# Mutating a helical minibinder against a UPF0251 protein

A histidine stood out among the leucines and isoleucines lining the helical part of this binding site. The target was the UPF0251 protein HMPREF0240_00097 from Bacillota, possibly just one domain of it, and the binder had three helices and 81 residues.

Target sequence: MNGREPKIIVKYLIMLLTYVHNKLYWKSRKRGADMARPQKCRCICSIPGTTGFLPEGRPPNGAVTIGYDEYEAIRLLDYVQLTQEECARKMNISRPTVTRIYNEARNKMADAMVNGRSIRIEGGDVIVCQAVKPECINEVHCCHRK

Starting binder: PPFDEPLAQLALSTARIAIALADRAESDDPATREFLSRTGQEIRELIAEFEAVDKSDDAKRERIVMRIISKAKSMLFRLAQ

The predicted pose of the binder on its target:
């Protein structure tokens, strides 16, 4: 098996996991549980090719995890140098959400630098904006729509 | 409504399928192979944690299922590239 056919299956599994997440969230709310509300799809331009960083010369002192949404916020704000408002529009999230994600990402990177931790780039509830996905059909601010 | 055990089990089963796909993936990129292997192991550990948690502790079981979903989606996003 050379991996070409699994891309179709992979897409359906992502959609299935998103459905399961939403169903669990709504059932949790009916119980009054403190389960966090599922976040809207956050648009990112691409999955980064680099999966992480290791401290040089010594074993890592633990790990921090940077979500794909946190990675994208750092890229757009610090590398591309967009305003937080422009970043919010590109990622299809609110400006306060950008601020929160950005502050968390900066704190994690600082923690890794100060304490010699490895960095993992993974996770987050994201959509790669190569095409409009079904769950984003009604989103006003998809970063790849005119 | 009580904890939705069937829905949680669907999440776990889907995550196991994602691991199986990742195990059979042929990537030329060593970093991608390492990421898929590490993430798959983390998911297996979370599934074991879910099965070991007191079944009356709905909040903890829900948190573990959410972590499984998040890691499985991250792995699948990488496979979709």
């Amino acid at each position: 098996m050379n991996g070409r056919e699994p891309k179709i299956i992979v897409k359906y599994l992502i959609m299935l996991l998103t459905y399961v997440h939403n169903k669990l969230y709504w059932k949790s709310r009916k119980r009054g549980a403190d389960m966090a509300r599922p976040q809207k799809c956050r648009c990112i331009c691409s999955i980064p090719g680099t999966t992480g960083f290791l401290p040089e010369g010594r074993p890592p002192n633990g790990a921090v995890t940077i979500g794909y949404d946190e990675y994208e916020a750092i890229r757009l704000l610090d590398y591309v140098q967009l305003t937080q408002e422009e970043c919010a529009r590109k990622m299809n999230i609110s400006r306060p959400t950008v601020t929160r994600i950005y502050n968390e990402a900066r704190n994690k990177m600082a923690d890794a630098m100060v304490n010699g931790r490895s960095i993992r780039i993974e996770g987050g509830d994201v959509i790669v904006c190569q095409a409009v996905k079904p769950e984003c059909i009604n989103e006003v601010h998809c970063c790849h729509r005119k | 409504p009580p904890f939705d055990e069937p829905l949680a089990q669907l999440a776990l089963s889907t995550a196991r399928i994602a691991i199986a796909l990742a195990d059979r993936a042929e990537s030329d990129d060593p970093a991608t192979r390492e990421f898929l292997s590490r993430t798959g192991q983390e998911i297996r550990e979370l599934i074991a944690e879910f099965e070991a948690v007191d079944k009356s502790d709905d909040a903890k079981r829900e948190r573990i299922v959410m972590r499984i979903i998040s890691k499985a989606k991250s792995m699948l996003f990488r496979l979709a590239q």

All structures and binding effects here came from computation, and none was measured in an experiment. Mutations always refer to the binder, and the partners they touched belong to the target.

## Design 1

The first design combined Leu7Glu, Arg24Trp, Arg38Trp and Met66Tyr. Leu7 had lain against target Val20, Lys23 and Leu24, while Arg24 grazed Met1. Arg38 had paired with target Glu122, and Met66 had touched His21, Leu24 and Met35.

The predicted effect was negative. The binder shifted, and Tyr66 reached target Tyr25. Glu7 traded Val20 for a salt bridge to Lys23, and Trp38 gave up the Glu122 pairing, losses that may have outweighed the gains.

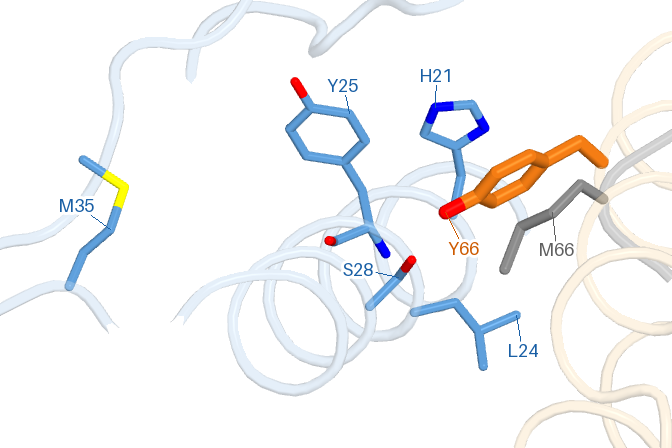
Met66Tyr near target His21, Leu24 and Tyr25, with the old side chain gray, the new one orange and target residues blue. Only one of the repeated predictions is pictured each time, with dashes for its possible hydrogen bonds; the discussion ignores those that don't recur across predictions.

## Design 2

Glu62Thr, Ala72Leu, Ser74Asn and Gln81Glu came next. Glu62 had formed a salt bridge with target Arg31, and Ala72 had brushed Leu17. Ser74 had hydrogen-bonded to the target backbone at Gly123, and Gln81 to Lys7 and Ile47.

Together they were predicted to weaken binding greatly. No reliable pose emerged, so disruption of those polar contacts was only a possible cause.

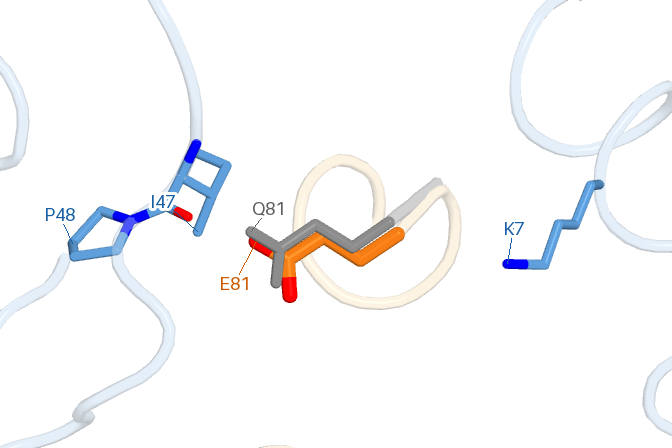
Gln81Glu with target Lys7, Ile47 and Pro48.

## Design 3

This design carried Arg24Leu, Phe35Tyr and Ala72Leu. Phe35, on helix 2, had rested on target Thr51 and Glu122, whereas the other two were marginal contacts.

It was expected to be a weaker binder. Leu24 and Leu72 settled against target Met1 and Leu17, but Tyr35 had no stable partner, and binder Lys73 moved its hydrogen bond from Thr18 to His21. The added packing apparently did not compensate.

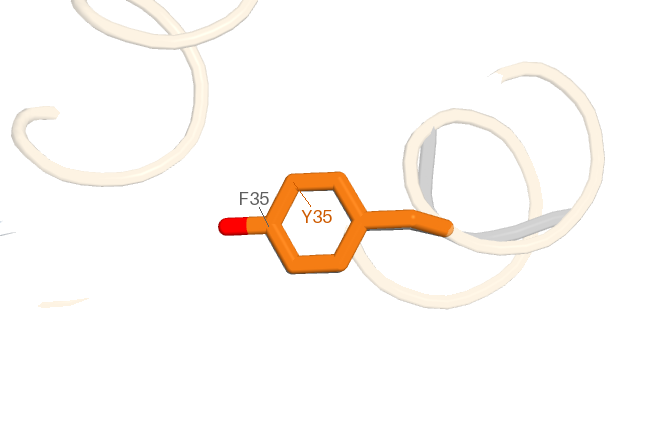
Phe35Tyr, with the old binder overlaid on the new pose and no target residue near enough to draw.

## Design 4

Pro2Gln, Arg24Tyr, Ser70Ala and Leu76Ile were introduced together. Only Leu76, on helix 3, had made substantial contact, with target Val10, Leu13 and Ile14.

The predicted effect was strongly negative, and the binder could not be placed confidently. Isoleucine branches near the backbone and may have suited this helical position less well, though it was not tested alone.

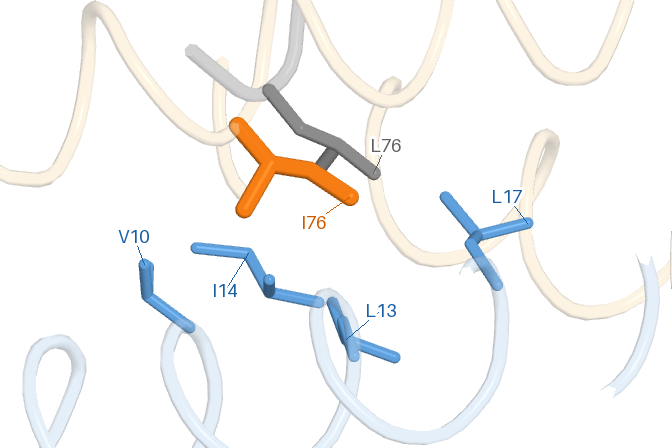
Leu76Ile beside target Val10, Leu13, Ile14 and Leu17.

## Design 5

The mutations were Asp4Ser, Ala31Gly, Asp58Pro and Phe77Gly. Asp4 had paired with target Lys27, and Phe77 had nestled among Ile14, Ile47 and Val126. Ala31 had skimmed Thr51, and Asp58 had no regular partner.

This set was predicted to weaken binding. The pose was uncertain, but glycine would remove a large hydrophobic side chain at 77, and both glycine and proline can destabilize helices.

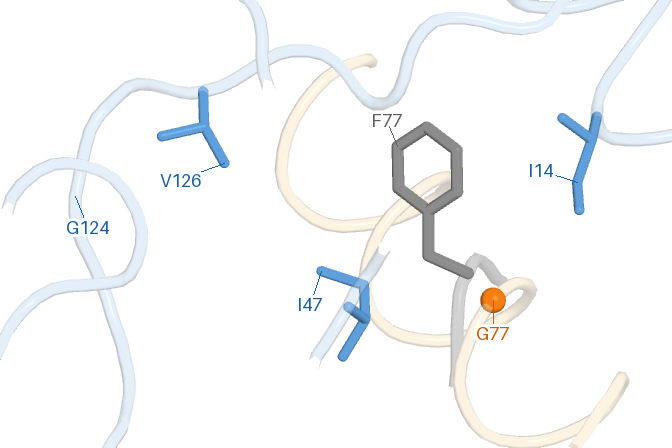
Phe77Gly with target Ile14, Ile47, Gly124 and Val126.

## Design 6

Asp29Ser and Ile64Val, at positions with little or no target contact, accompanied Ala80Leu. Ala80, at the end of helix 3, had only hydrogen-bonded through its backbone to target Lys7.

The result was expected to be a much stronger binder and became the running best, carrying all three mutations forward. Leu80 kept that bond and packed against target Lys7, Val10, Lys11 and Ile14, while binder Lys73 gained hydrogen bonds to the backbone of Gly124 and Val126. Leucine covering the nonpolar surface there, including the lysines' carbon chains, was the likeliest explanation, although no variant isolated it.

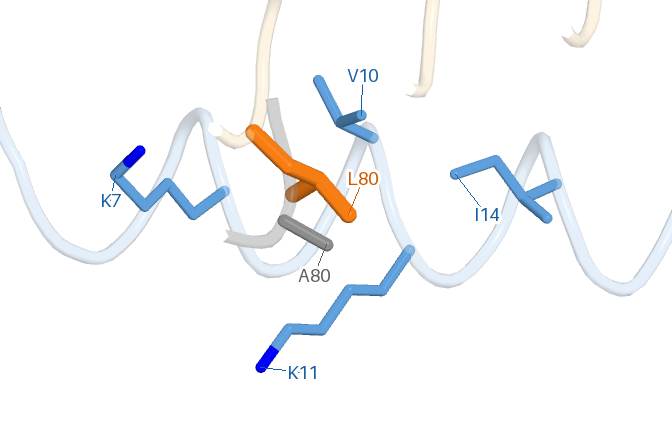
Ala80Leu with target Lys7, Val10, Lys11 and Ile14.

## Design 7

Thr14Tyr, Leu21Ile, Lys73Met and Leu76Ile were made on the running best. Thr14 had touched target Leu13 and Leu17, Leu21 had grazed the same helix, and Leu76 had sat on its hydrophobic face. Lys73 had hydrogen-bonded to target Thr18, Gly124 and Val126.

A large negative effect was predicted. Tyr14 widened its packing and Ile76 kept the same partners. Met73 lay against target Leu17, Thr18, His21 and Ile47 without hydrogen bonds, suggesting that packing could not replace lysine's amino group.

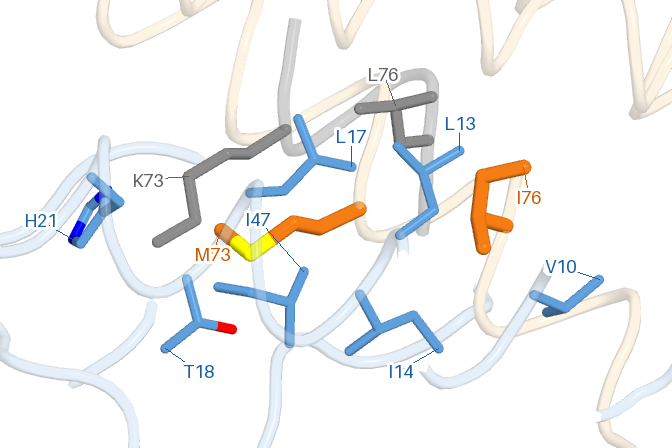
Lys73Met and Leu76Ile with target Val10, Ile14, Leu17, Thr18 and His21.

## Design 8

Ala11Val came with Arg38Ala, Met66Gly and Ile69Val. Ala11 had brushed target Leu17 and Val20, and Arg38 had engaged Arg120 and Glu122. Met66 had covered target His21, Leu24 and Tyr25, beside Ile69 on Leu17 and His21.

Binding was predicted to weaken sharply. Val11 reached target Val20 and Val69 kept its partners, but Ala38 disengaged and Gly66 scarcely made contact. Losing a salt bridge and the cover over the target helix probably both mattered.

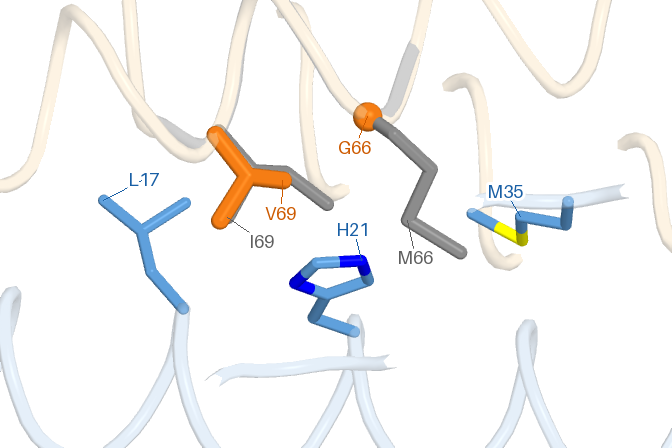
Ile69Val and Met66Gly near target Leu17, His21 and Met35, with the old binder overlaid on the new pose.

## Design 9

Helix 3 received Glu62Tyr, Lys73Tyr, Ser74Tyr and Phe77Leu. Glu62 had bonded to target Ser28 and Arg31, and Lys73 and Ser74 to the loop around Gly124. Phe77 had lain among target Ile14, Ile47, Tyr68, Gly124, Val126 and Val128.

The design was expected to be a far weaker binder. The tyrosines all found packing partners, and Tyr73 still bonded to target Thr18, but the loop's backbone bonds vanished. Leu77 retained only Ile14, Ile47 and Val128. Bulk seemed a poor substitute for specific polar contacts.

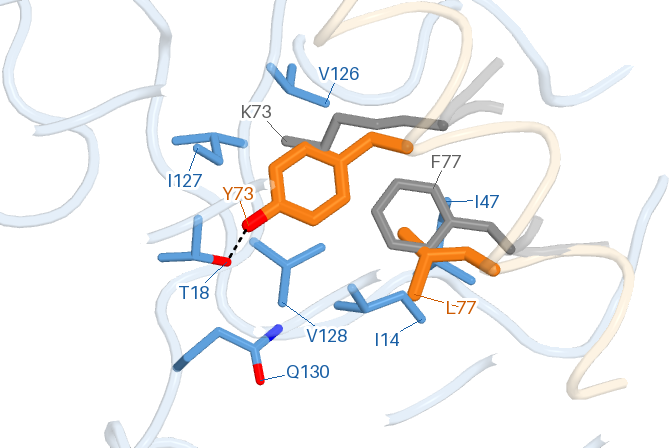
Lys73Tyr and Phe77Leu with target Ile14, Thr18, Ile47, Val126 and Val128.

## Design 10

Asp23Glu, Ala25His, Ser37Ala and Arg67Lys altered positions that had no persistent contact with the target.

Their predicted effect was positive, and all four were carried into the new running best. His25 only grazed target Gly3, so the contacts did not explain the gain. Glutamate and alanine favor helices more than aspartate and serine do, which may have steadied the binder.

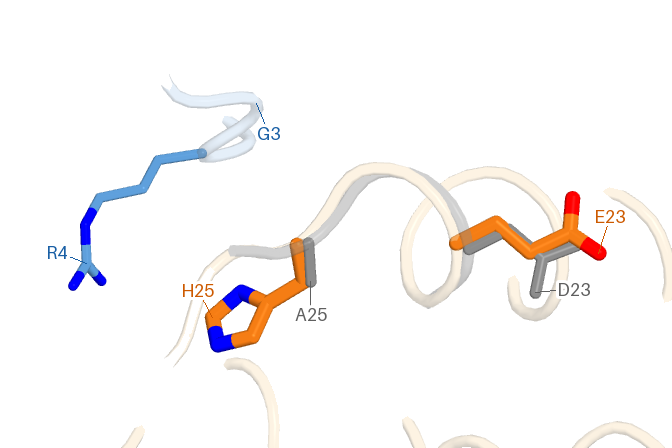
Ala25His and Asp23Glu near target Gly3 and Arg4.

## Design 11

Glu26Gln, Glu62Val and Arg78Ser followed. Glu26 had touched target Asn2, and Glu62 had hydrogen-bonded to Ser28. Arg78 had lain on target Thr51 and bonded to the Ile121 backbone.

These were predicted to weaken binding substantially. All three positions largely let go, and binder Arg38 lost its salt bridge. Valine cannot hydrogen-bond through its side chain, and serine was probably too short to replace arginine.

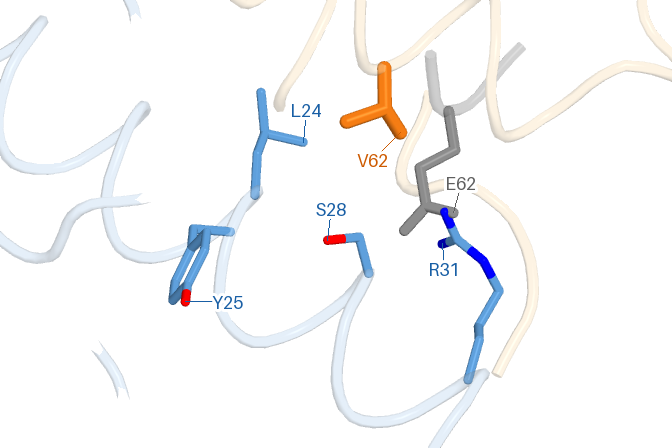
Glu62Val with target Leu24, Tyr25, Ser28 and Arg31.

## Design 12

This design contained Pro1Ala, Leu10Phe, Arg78Pro and Gln81Glu. Pro1 had rested on target Lys30 and Arg31, and Leu10 on Leu16 and Val20. Arg78 and Gln81 had bonded to the target backbone at Ile121 and Pro48, respectively.

The predicted effect was large and negative. The pose moved, and although Phe10 kept its partners, Ala1 loosened and both backbone bonds disappeared. Proline may also have distorted helix 3.

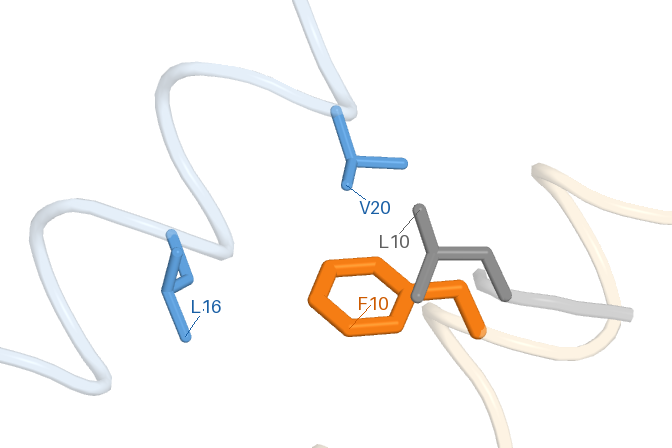
Leu10Phe against target Leu16 and Val20.

## Design 13

Pro1Gly, Leu12Ile, Ser70Ala and Phe77Arg were combined. Pro1 had touched target Lys30 and Arg31, Leu12 had no steady partner, Ser70 had hydrogen-bonded to Asp125, and Phe77 had occupied the pocket around Ile47.

A much weaker binder was expected. In a shifted pose, Ala70 touched target Tyr68 instead of bonding to Asp125, and Arg77 kept only Ile14. A charged group was probably ill suited to that nonpolar pocket.

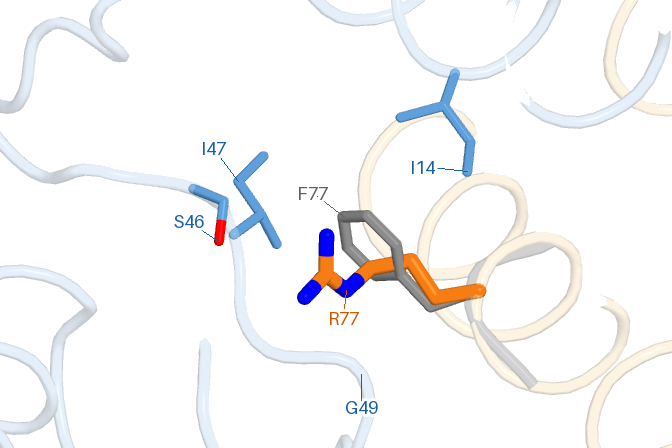
Phe77Arg near target Ile14, Ser46, Ile47 and Gly49, with the old binder overlaid on the new pose.

## Design 14

The mutations were Ile17Val, Glu26Arg, Arg38Lys and Leu80Val. Ile17 had touched target Leu13, Glu26 had touched Asn2, and Arg38 had paired with Glu122. Leu80 had spanned target Lys7, Val10, Lys11 and Ile14.

The combination was predicted to weaken binding considerably. Val17 drew back, Arg26 moved to target Gly3, and Lys38 made no salt bridge despite its charge. Val80 reached only Val10, consistent with a need for leucine's length.

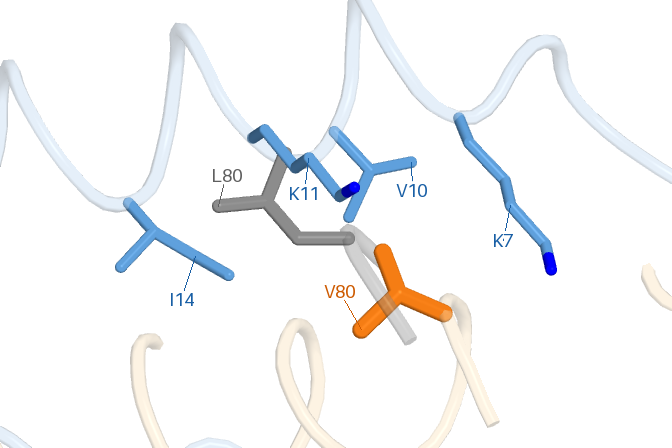
Leu80Val with target Lys7, Val10, Lys11 and Ile14.

## Design 15

Pro2Asn, Asp4Ser, Phe77Leu and Gln81Glu changed both ends of the binder. Pro2 had skimmed target Arg31, and Asp4 had paired with Lys27. Phe77 had filled the Ile47 pocket, and Gln81 had bonded to the Pro48 backbone.

The effect was predicted to be strongly negative. Asn2 reached target Arg31, but Ser4 lost the salt bridge and Leu77 touched only Ile14 and Gly49. Glu81 disengaged, plausibly because glutamate cannot donate a hydrogen bond to a backbone carbonyl.

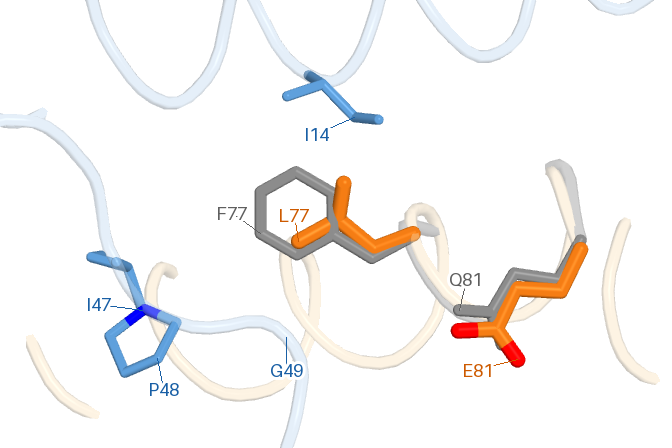
Phe77Leu and Gln81Glu with target Ile14, Ile47, Pro48 and Gly49.

## Design 16

Glu34Ala joined Ser74Ala and Phe77Tyr. Glu34 had grazed target Arg120, Ser74 had bonded to the Gly123 backbone, and Phe77's partners had included Tyr68 and Val126.

This was expected to be a far weaker binder. Tyr77 hydrogen-bonded to the target's Val128 backbone but left Tyr68 and Val126. Ala74 lost contact, and binder Lys73 lost its bond to Val126. Removing one hydroxyl and adding another may have loosened the hold on this loop.

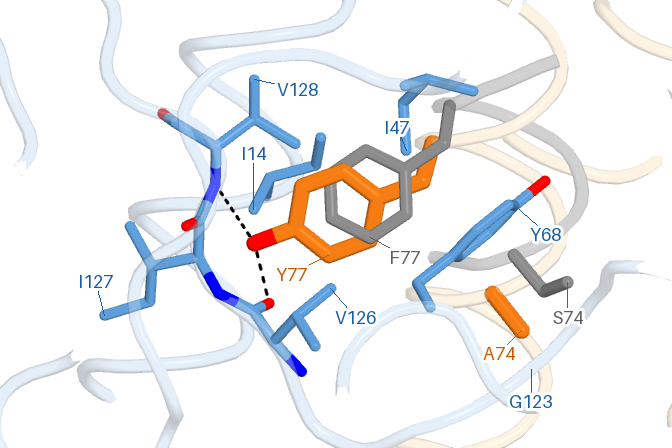
Phe77Tyr and Ser74Ala with target Ile14, Ile47, Tyr68, Gly123 and Val128.

## Design 17

Phe3Tyr, Asp4Ser, Glu34Asp and Leu76Glu were made together. Phe3 and Glu34 had been marginal contacts, Asp4 had paired with target Lys27, and Leu76 had lain on Val10, Leu13 and Ile14.

They were predicted to weaken binding severely, leaving no dependable pose. Placing a carboxylate against hydrophobic side chains was a likely contributor.

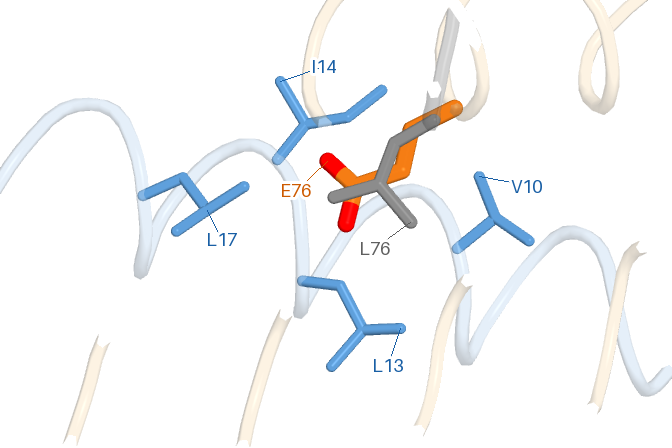
Leu76Glu beside target Val10, Leu13, Ile14 and Leu17.

## What the predictions favored

Design 10 was the best overall, with a confidently modelled interface and much stronger predicted binding than the start. It carried Asp23Glu, Ala25His, Asp29Ser, Ser37Ala, Ile64Val, Arg67Lys and Ala80Leu.

Final binder: PPFDEPLAQLALSTARIAIALAERHESDSPATREFLARTGQEIRELIAEFEAVDKSDDAKRERVVMKIISKAKSMLFRLLQ

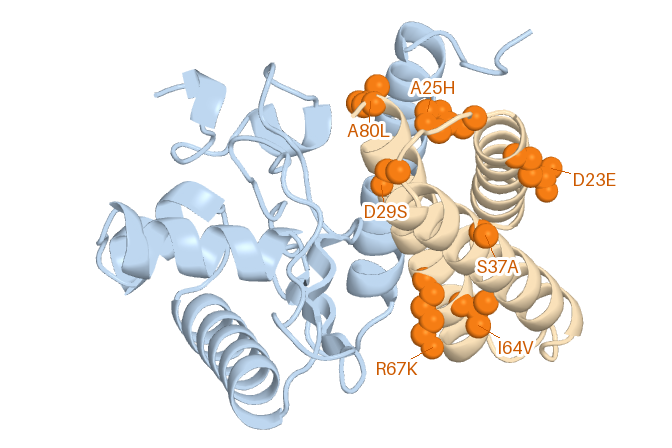
The final complex, with the target pale blue, the binder pale orange and side chains differing from the start as orange spheres.

Because mutations came in groups, the preferences at each position remained inferences. The predictions favored a hydrophobic stripe along binder helix 3: Met66 and Ile69 around target His21, leucines at 76 and 80 over Val10 and Ile14, and phenylalanine at 77 among Ile14, Ile47, Tyr68 and Val126. On helix 1, Leu7 and Leu10 covered the surface around target Val20.

They also favored hydrogen-bonding side chains beside that stripe, with binder Ser70, Lys73 and Ser74 holding the target loop from Gly123 to Val126. At the edges, binder Asp4 and Arg38 paired with target Lys27 and Glu122, while Glu62, Arg78 and Gln81 bonded to Ser28, Ile121 and Pro48.

The changes to avoid, by these predictions, were charges or smaller side chains in the hydrophobic stripe, glycine or proline in helix 3, and extra bulk at the expense of hydrogen bonds to the target loop.